The target was a DUF695 domain-containing protein from Oscillospiraceae.

Target sequence: MFFRKKDKTPKNFKIDELKFLSDEAKNAFNILEITETSQLVGKEGDNFYLDYCVESGDVADKVILYEMRTAVYFANTPKPDEKKLRWWYWKDNNTENEDLIENDNI

Starting nanobody, numbered sequentially along the chain: QVQLVETGGGLVQPGGSLRLSCTASGFTFDNSIMNWVRQAPGKGLEWLSRIYERTGSTKYADSVKGRFTISRDNAKNTLYLQMNSLQPDDTAVYFCARAEVDRDSYEITVVSWGQGTQVTVSS

Predicted structure:
Amino acid sequence: MFFRKKDKTPKNFKIDELKFLSDEAKNAFNILEITETSQLVGKEGDNFYLDYCVESGDVADKVILYEMRTAVYFANTPKPDEKKLRWWYWKDNNTENEDLIENDNI
Amino acid sequence: QVQLVETGGGLVQPGGSLRLSCTASGFTFDNSIMNWVRQAPGKGLEWLSRIYERTGSTKYADSVKGRFTISRDNAKNTLYLQMNSLQPDDTAVYFCARAEVDRDSYEITVVSWGQGTQVTVSS
């Protein structure tokens, strides 16, 4: 057995085609010149958010951070779990991860 | 200790060119935003350009866009400002400044200033 599976490279999608991203998050990726999910492979969502804050000069909305984490997960996962395509799953974990597990309606 | 030392200022004729250097010591470039800022006689500080060390992304004030180019040499820990088509209005003390991004709040604050180097554009 030569691979353990992991597996094949996840499919490459255009960022603008990702239905789980808001228009604001798609625009944030476009400002960073990120247009395809292949550019997210092996990267960290928090670093994209940091870069976006630098490039825009002031970003206060943390939902964009959580959406960027979601996009990185999607790009690195060949068969993503639909629960993990919800940005609130990716909130900072010290206070809210337990709530995310139980909150499927949002 | 963090230090920023600018060099390369001087007297130049209108239409001329000059290259400023800022040698940095005492910090790592990770997440640093390096800036050029100037202060003309009797005026406040004017931001000119920045480079974000992590991405290499640059930005320029409209007043210098197309004439000035910011760059870096990480092996020499040195920031540059290439200034072309200089005019008397470019006469000022030029400073390099280091800003950092707080990874917890994502706020950007200036944490270090150089001493500045004088540029004089005159016939």

All structures and binding effects described here were predicted by computation rather than measured.

## Candidate 1: K59N

With K59N in CDR2, the nanobody was predicted to bind much more weakly than the starting design, which remained the parent. Lys59 had hydrogen-bonded to the backbone of target Glu55, a reach probably too long for asparagine. The candidate could not be placed reliably on the target, so this explanation was an inference from the parent.

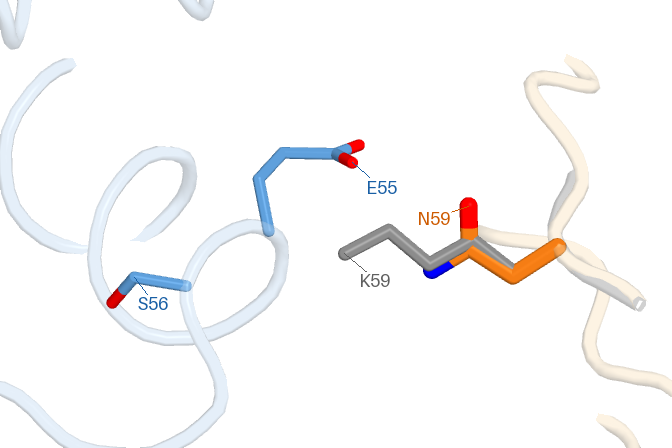
K59N overlaid on the parent's pose, with the old side chain gray, the new one orange, and target Glu55 and Ser56 blue. Here and below, any dashes link polar atoms that lie close in one sampled model; only those that persist from model to model count as bonds in the text.

## Candidate 2: V101P and V111I

The CDR3 mutations V101P and V111I gave a far poorer predicted binder. Val101 had rested against target Leu50, whereas Val111 had made no lasting contact. Proline restricts the backbone and may have distorted the loop, although the two effects could not be separated.

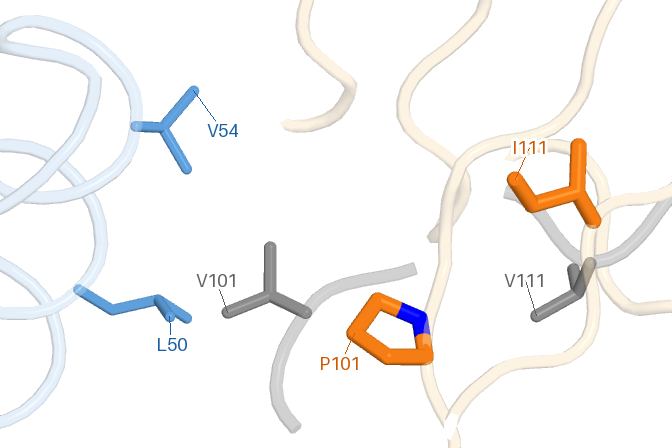
V101P and V111I overlaid on the parent's pose, with target Leu50 and Val54.

## Candidate 3: R103Y

R103Y, also in CDR3, was predicted to be strongly deleterious. Arg103 had formed a hydrogen bond with target Asn47. No dependable complex emerged with tyrosine, whose rigid ring may have been unable to position a donor as the flexible arginine did.

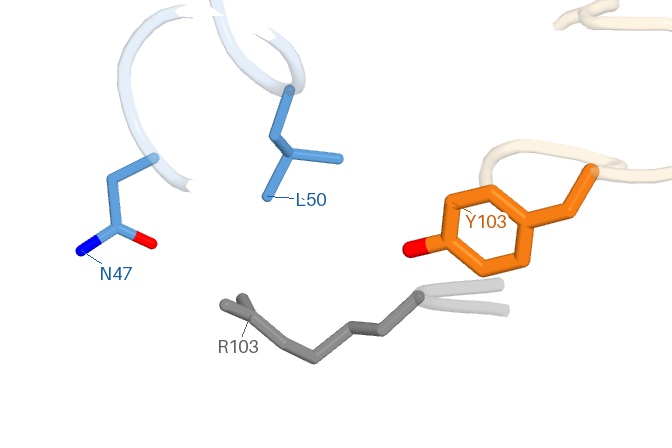
R103Y overlaid on the parent's pose, with target Asn47 and Leu50.

## Candidate 4: S57K

The CDR2 mutation S57K greatly weakened predicted binding. Ser57 had hydrogen-bonded to target Glu55. Lysine offered a complementary charge, but its long chain probably fitted poorly where a small hydroxyl had sufficed.

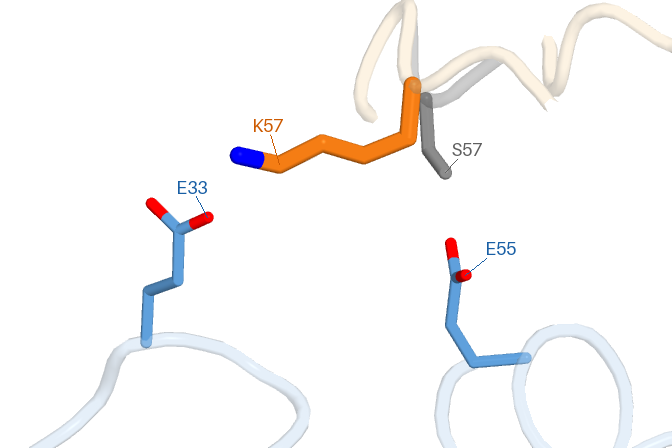
S57K overlaid on the parent's pose, with target Glu33 and Glu55.

## Candidate 5: I33L and Y52V

Combining I33L in CDR1 with Y52V in CDR2 produced a much poorer predicted binder. Both original residues had touched target Val54, and Tyr52 had also packed against and hydrogen-bonded to target Asp51. Valine lacks the ring and hydroxyl, while leucine branches differently from isoleucine, so either change could have mattered.

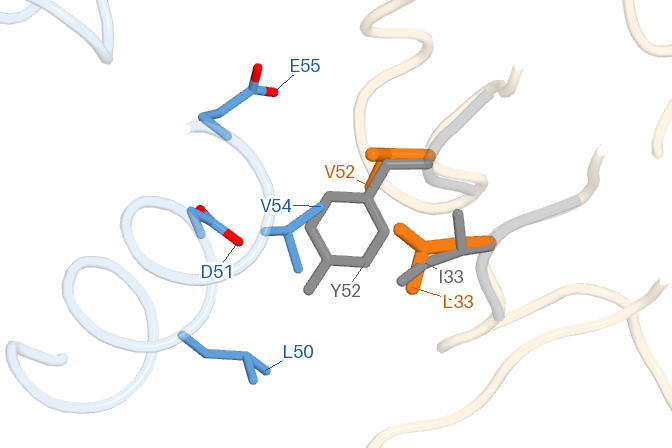
I33L and Y52V overlaid on the parent's pose, with target Leu50, Asp51, Val54 and Glu55.

## Candidate 6: Y52R

The Y52R candidate was predicted to bind far more weakly. Arginine could in principle have paired with target Asp51, but no convincing binding arrangement appeared. Charge apparently could not replace tyrosine's combination of a hydrogen bond and a flat packing surface.

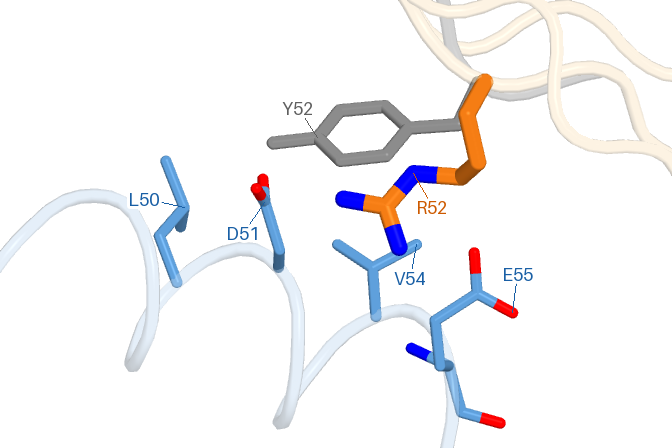
Y52R overlaid on the parent's pose, with target Leu50, Asp51, Val54 and Glu55.

## Candidate 7: Y52I

Y52I was predicted to be highly deleterious. Isoleucine retained nonpolar character suited to target Val54, but its side chain could not hydrogen-bond to target Asp51. Together with Y52R, this suggested that the site depended on tyrosine's particular shape and polar tip.

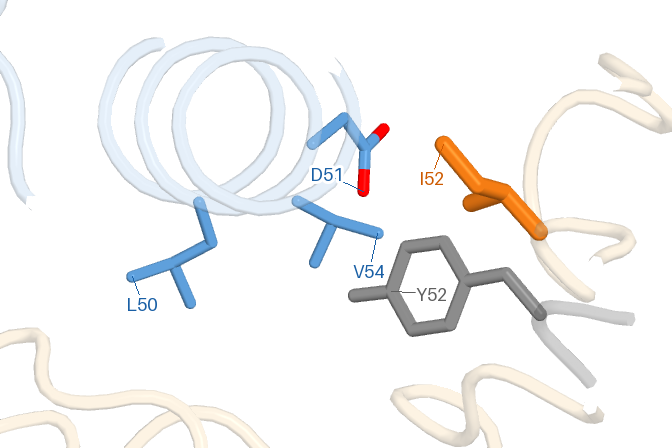
Y52I with target Leu50, Asp51 and Val54.

## Candidate 8: R50N and Y106H

R50N in CDR2 and Y106H in CDR3 together made a far poorer predicted binder. Arg50 had formed a salt bridge with target Glu55, and Tyr106 had lain against target Tyr49, Leu50, Cys53 and Lys62. The pair removed a charge and introduced a smaller, more polar ring, and this comparison could not apportion the loss.

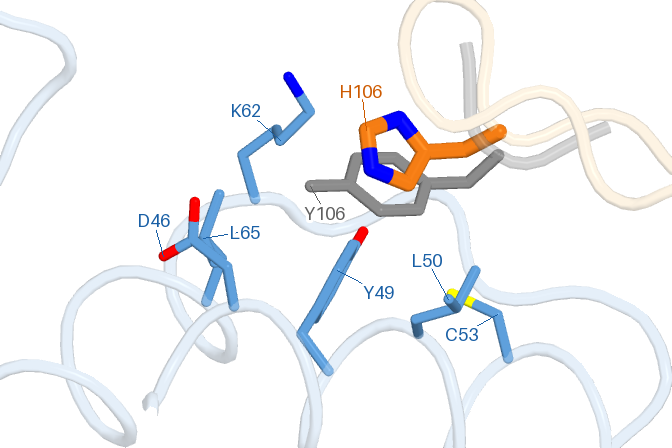
Y106H overlaid on the parent's pose, with target residues including Tyr49, Leu50, Cys53 and Lys62.

## Candidate 9: V101F

With V101F, the nanobody was predicted to bind more weakly, though the loss was smaller than the preceding ones. Phenylalanine preserved the hydrophobic character that suited target Leu50, but its ring may have been too bulky for the space Val101 had occupied.

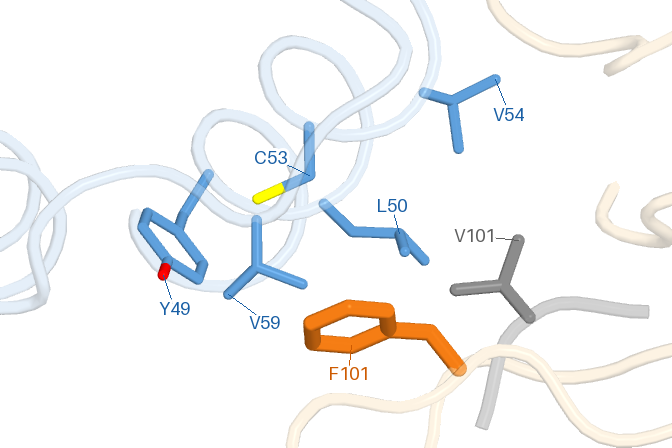
V101F with target Tyr49, Leu50, Cys53, Val54 and Val59.

## Candidate 10: T55K and Y106I

Pairing T55K in CDR2 with Y106I in CDR3 was predicted to be strongly deleterious. Thr55 had sat against target Asp51, where lysine may have been too long. Isoleucine probably also covered less of the target patch around Tyr49 and Cys53 than Tyr106 had. Neither effect was isolated.

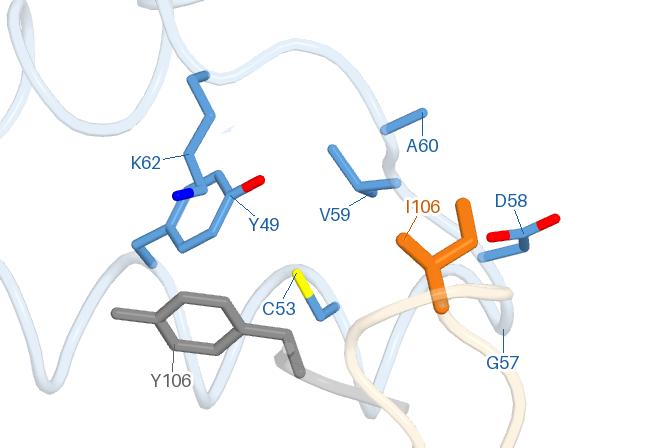
Y106I overlaid on the parent's pose, with target residues including Tyr49, Cys53, Val59 and Lys62.

## Candidate 11: N31S and Y106F

The candidate carrying N31S in CDR1 and Y106F in CDR3 was predicted to bind much more weakly. Asn31 had lacked a stable target contact, and phenylalanine kept the aromatic ring of Tyr106. The parent's contacts did not explain so large a loss.

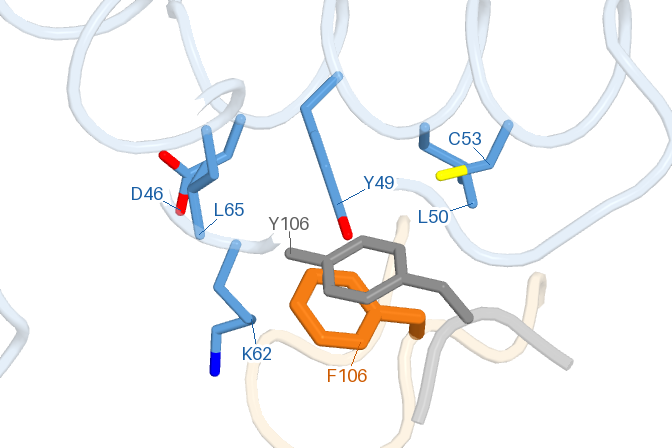
Y106F with target residues including Asp46, Tyr49, Leu50, Cys53 and Lys62.

## Candidate 12: N31D and S57T

N31D with S57T yielded a much poorer predicted binder. Threonine kept a hydroxyl, but its extra methyl group may have disturbed the hydrogen bond to target Glu55. Alternatively, the new Asp31 may have been unfavorable near an acidic target surface.

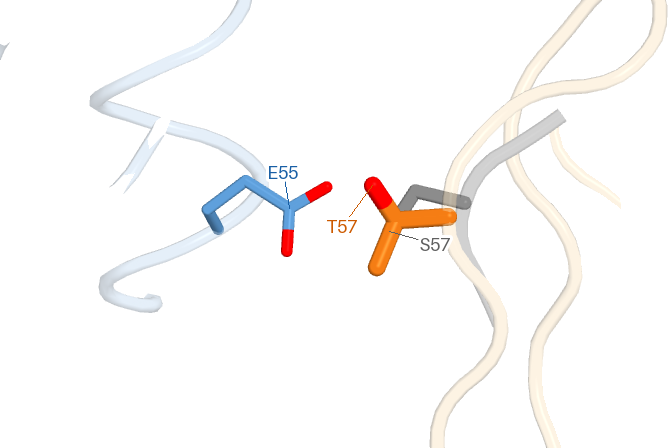
S57T overlaid on the parent's pose, with target Glu55.

## Candidate 13: V101L and I108P

The CDR3 pair V101L and I108P was predicted to be highly deleterious, leaving the starting design still the parent. Val101 and Ile108 had contacted target Leu50 and Val54, respectively. Leucine's added bulk, proline's backbone constraint or both could have disrupted this nonpolar packing.

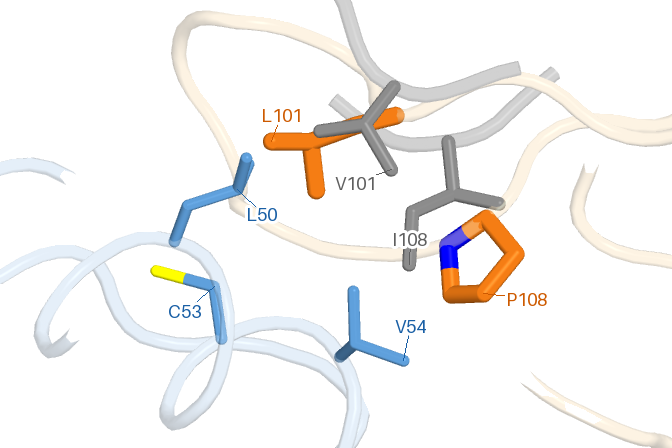
V101L and I108P overlaid on the parent's pose, with target Leu50, Cys53 and Val54.

## Candidate 14: R50N and S105T

With R50N in CDR2 and S105T in CDR3, the nanobody was predicted to bind more tightly and became the parent. The salt bridge to target Glu55 disappeared, and Asn50 made no persistent contact. Thr105 grazed target Val59, whereas Ser105 had had no regular partner. Elsewhere in the binder, Arg103 gained packing against target Leu50, and Tyr106 against target Val59.

Closer seating of CDR3 may have outweighed the lost salt bridge, although neither mutation could be credited alone. Tolerance of R50N here also pointed to Y106H as the likelier liability in candidate 8.

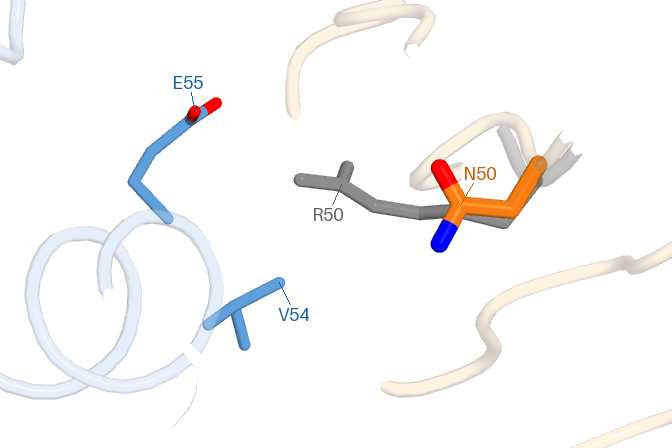
R50N with target Val54 and Glu55.

## Candidate 15: D102S

D102S in CDR3 was predicted to be beneficial and was carried forward. Aspartate and serine each only brushed target Leu50, so direct contacts did not account for the gain. Removing a negative charge may have eased repulsion from the acidic target.

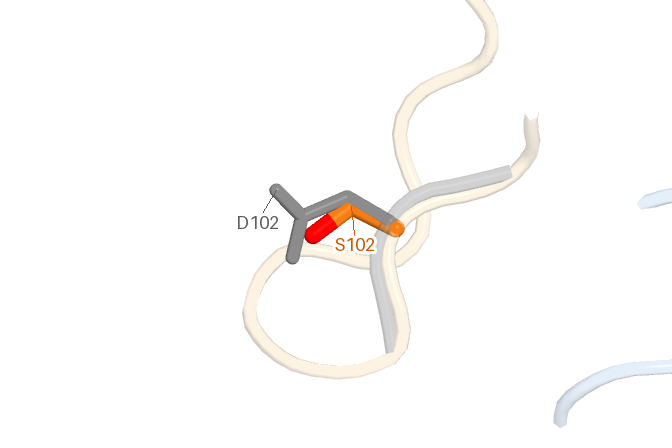
D102S, with no target residue close enough to be drawn.

## Candidate 16: Y52H and T55K

The CDR2 mutations Y52H and T55K gave a far poorer predicted binder and were not retained. Both original residues had contacted target Asp51. Histidine may have lacked tyrosine's reach, consistent with the other replacements of Tyr52, but the contribution of lysine again remained unresolved.

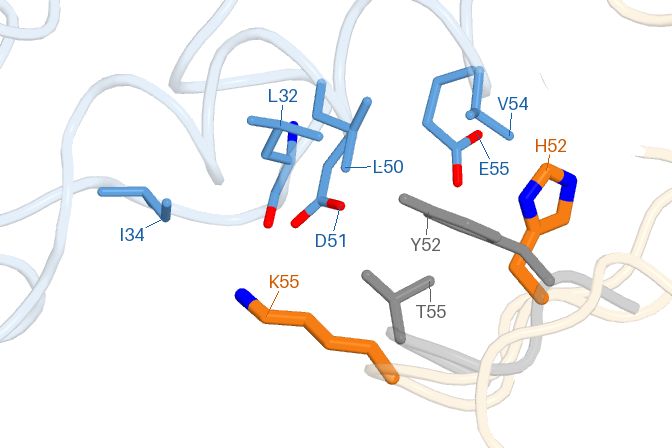
Y52H and T55K overlaid on the parent's pose, with target residues including Leu50, Asp51, Val54 and Glu55.

## Candidate 17: N31T

N31T in CDR1 gave a better predicted binder, which became the parent. Unlike Asn31, Thr31 lightly touched target Leu50, perhaps through its methyl group. Serine and aspartate lack that group, but both had been tested alongside other mutations and so offered no clean comparison.

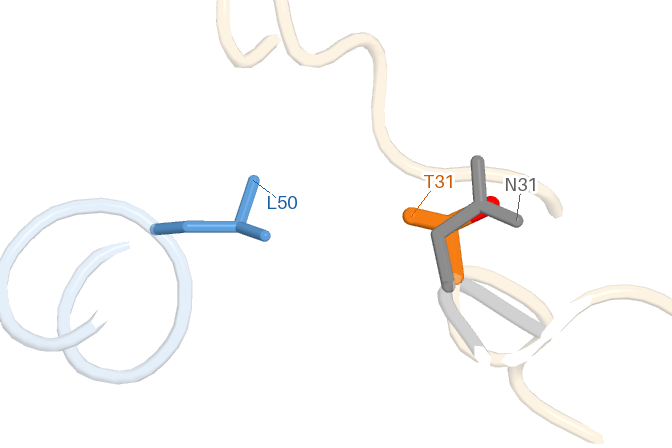
N31T with target Leu50.

## Candidate 18: R54Y and I108F

R54Y in CDR2 combined with I108F in CDR3 was predicted to be strongly deleterious, and the parent was kept. Arg54 had formed a salt bridge with target Asp51 and leaned on target Asn47, while Ile108 had fitted against target Val54 and Gly57. Loss of the charge, crowding by phenylalanine or both could have been responsible.

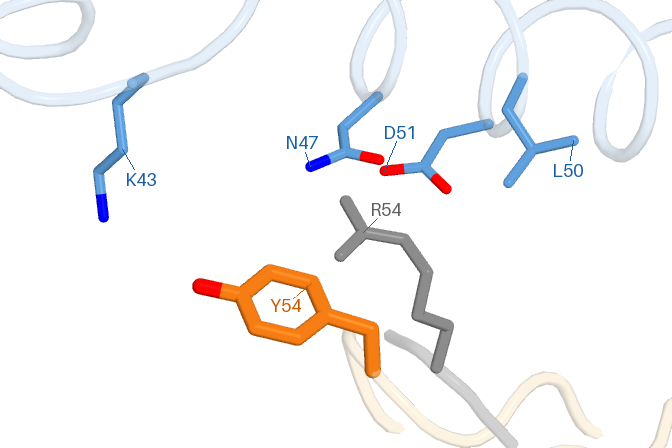
R54Y overlaid on the parent's pose, with target Lys43, Asn47, Leu50 and Asp51.

## The final design and the target's preferences

Candidate 17 was the best overall. It carried N31T, R50N, D102S and S105T, had a confidently modelled interface, and was predicted to bind much more tightly than the starting nanobody.

Final sequence: QVQLVETGGGLVQPGGSLRLSCTASGFTFDTSIMNWVRQAPGKGLEWLSNIYERTGSTKYADSVKGRFTISRDNAKNTLYLQMNSLQPDDTAVYFCARAEVSRDTYEITVVSWGQGTQVTVSS

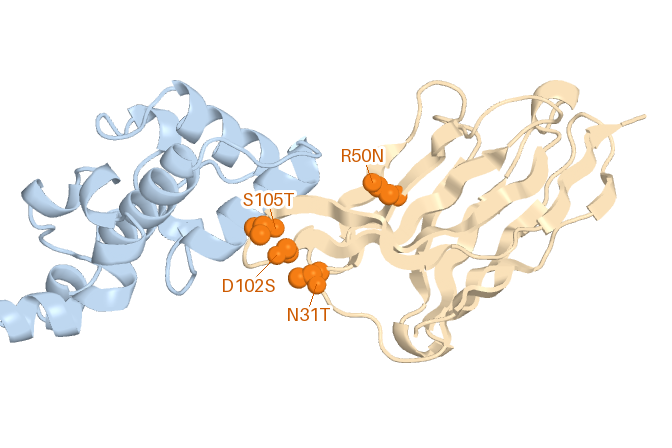
The final complex, with the target pale blue, the binder pale orange and the side chains that differ from the start as orange spheres.

The predictions favored a binder that matched both the polar and nonpolar parts of a largely helical target surface. On the polar side, they favored keeping the binder's aromatic Tyr52, cationic Arg54 and compact Thr55 at target Asp51. Small Ser57 and long Lys59 supplied hydrogen bonds to target Glu55, as Arg103 did to target Asn47. On the nonpolar side, the binder's branched Ile33, Val101 and Ile108 covered target Val54, with Val101 also meeting target Leu50. The binder's Tyr106 ring spanned target Tyr49, Leu50, Cys53, Val59 and Lys62.

Single mutations gave the clearest support for retaining binder Tyr52, Ser57, Lys59, Val101 and Arg103. The predictions argued against adding bulk at close contacts or trading a fitted hydrogen bond for positive charge and, less directly, against proline in CDR3. They favored small, neutral side chains around the established contacts: Thr31, Ser102, and Asn50 together with Thr105.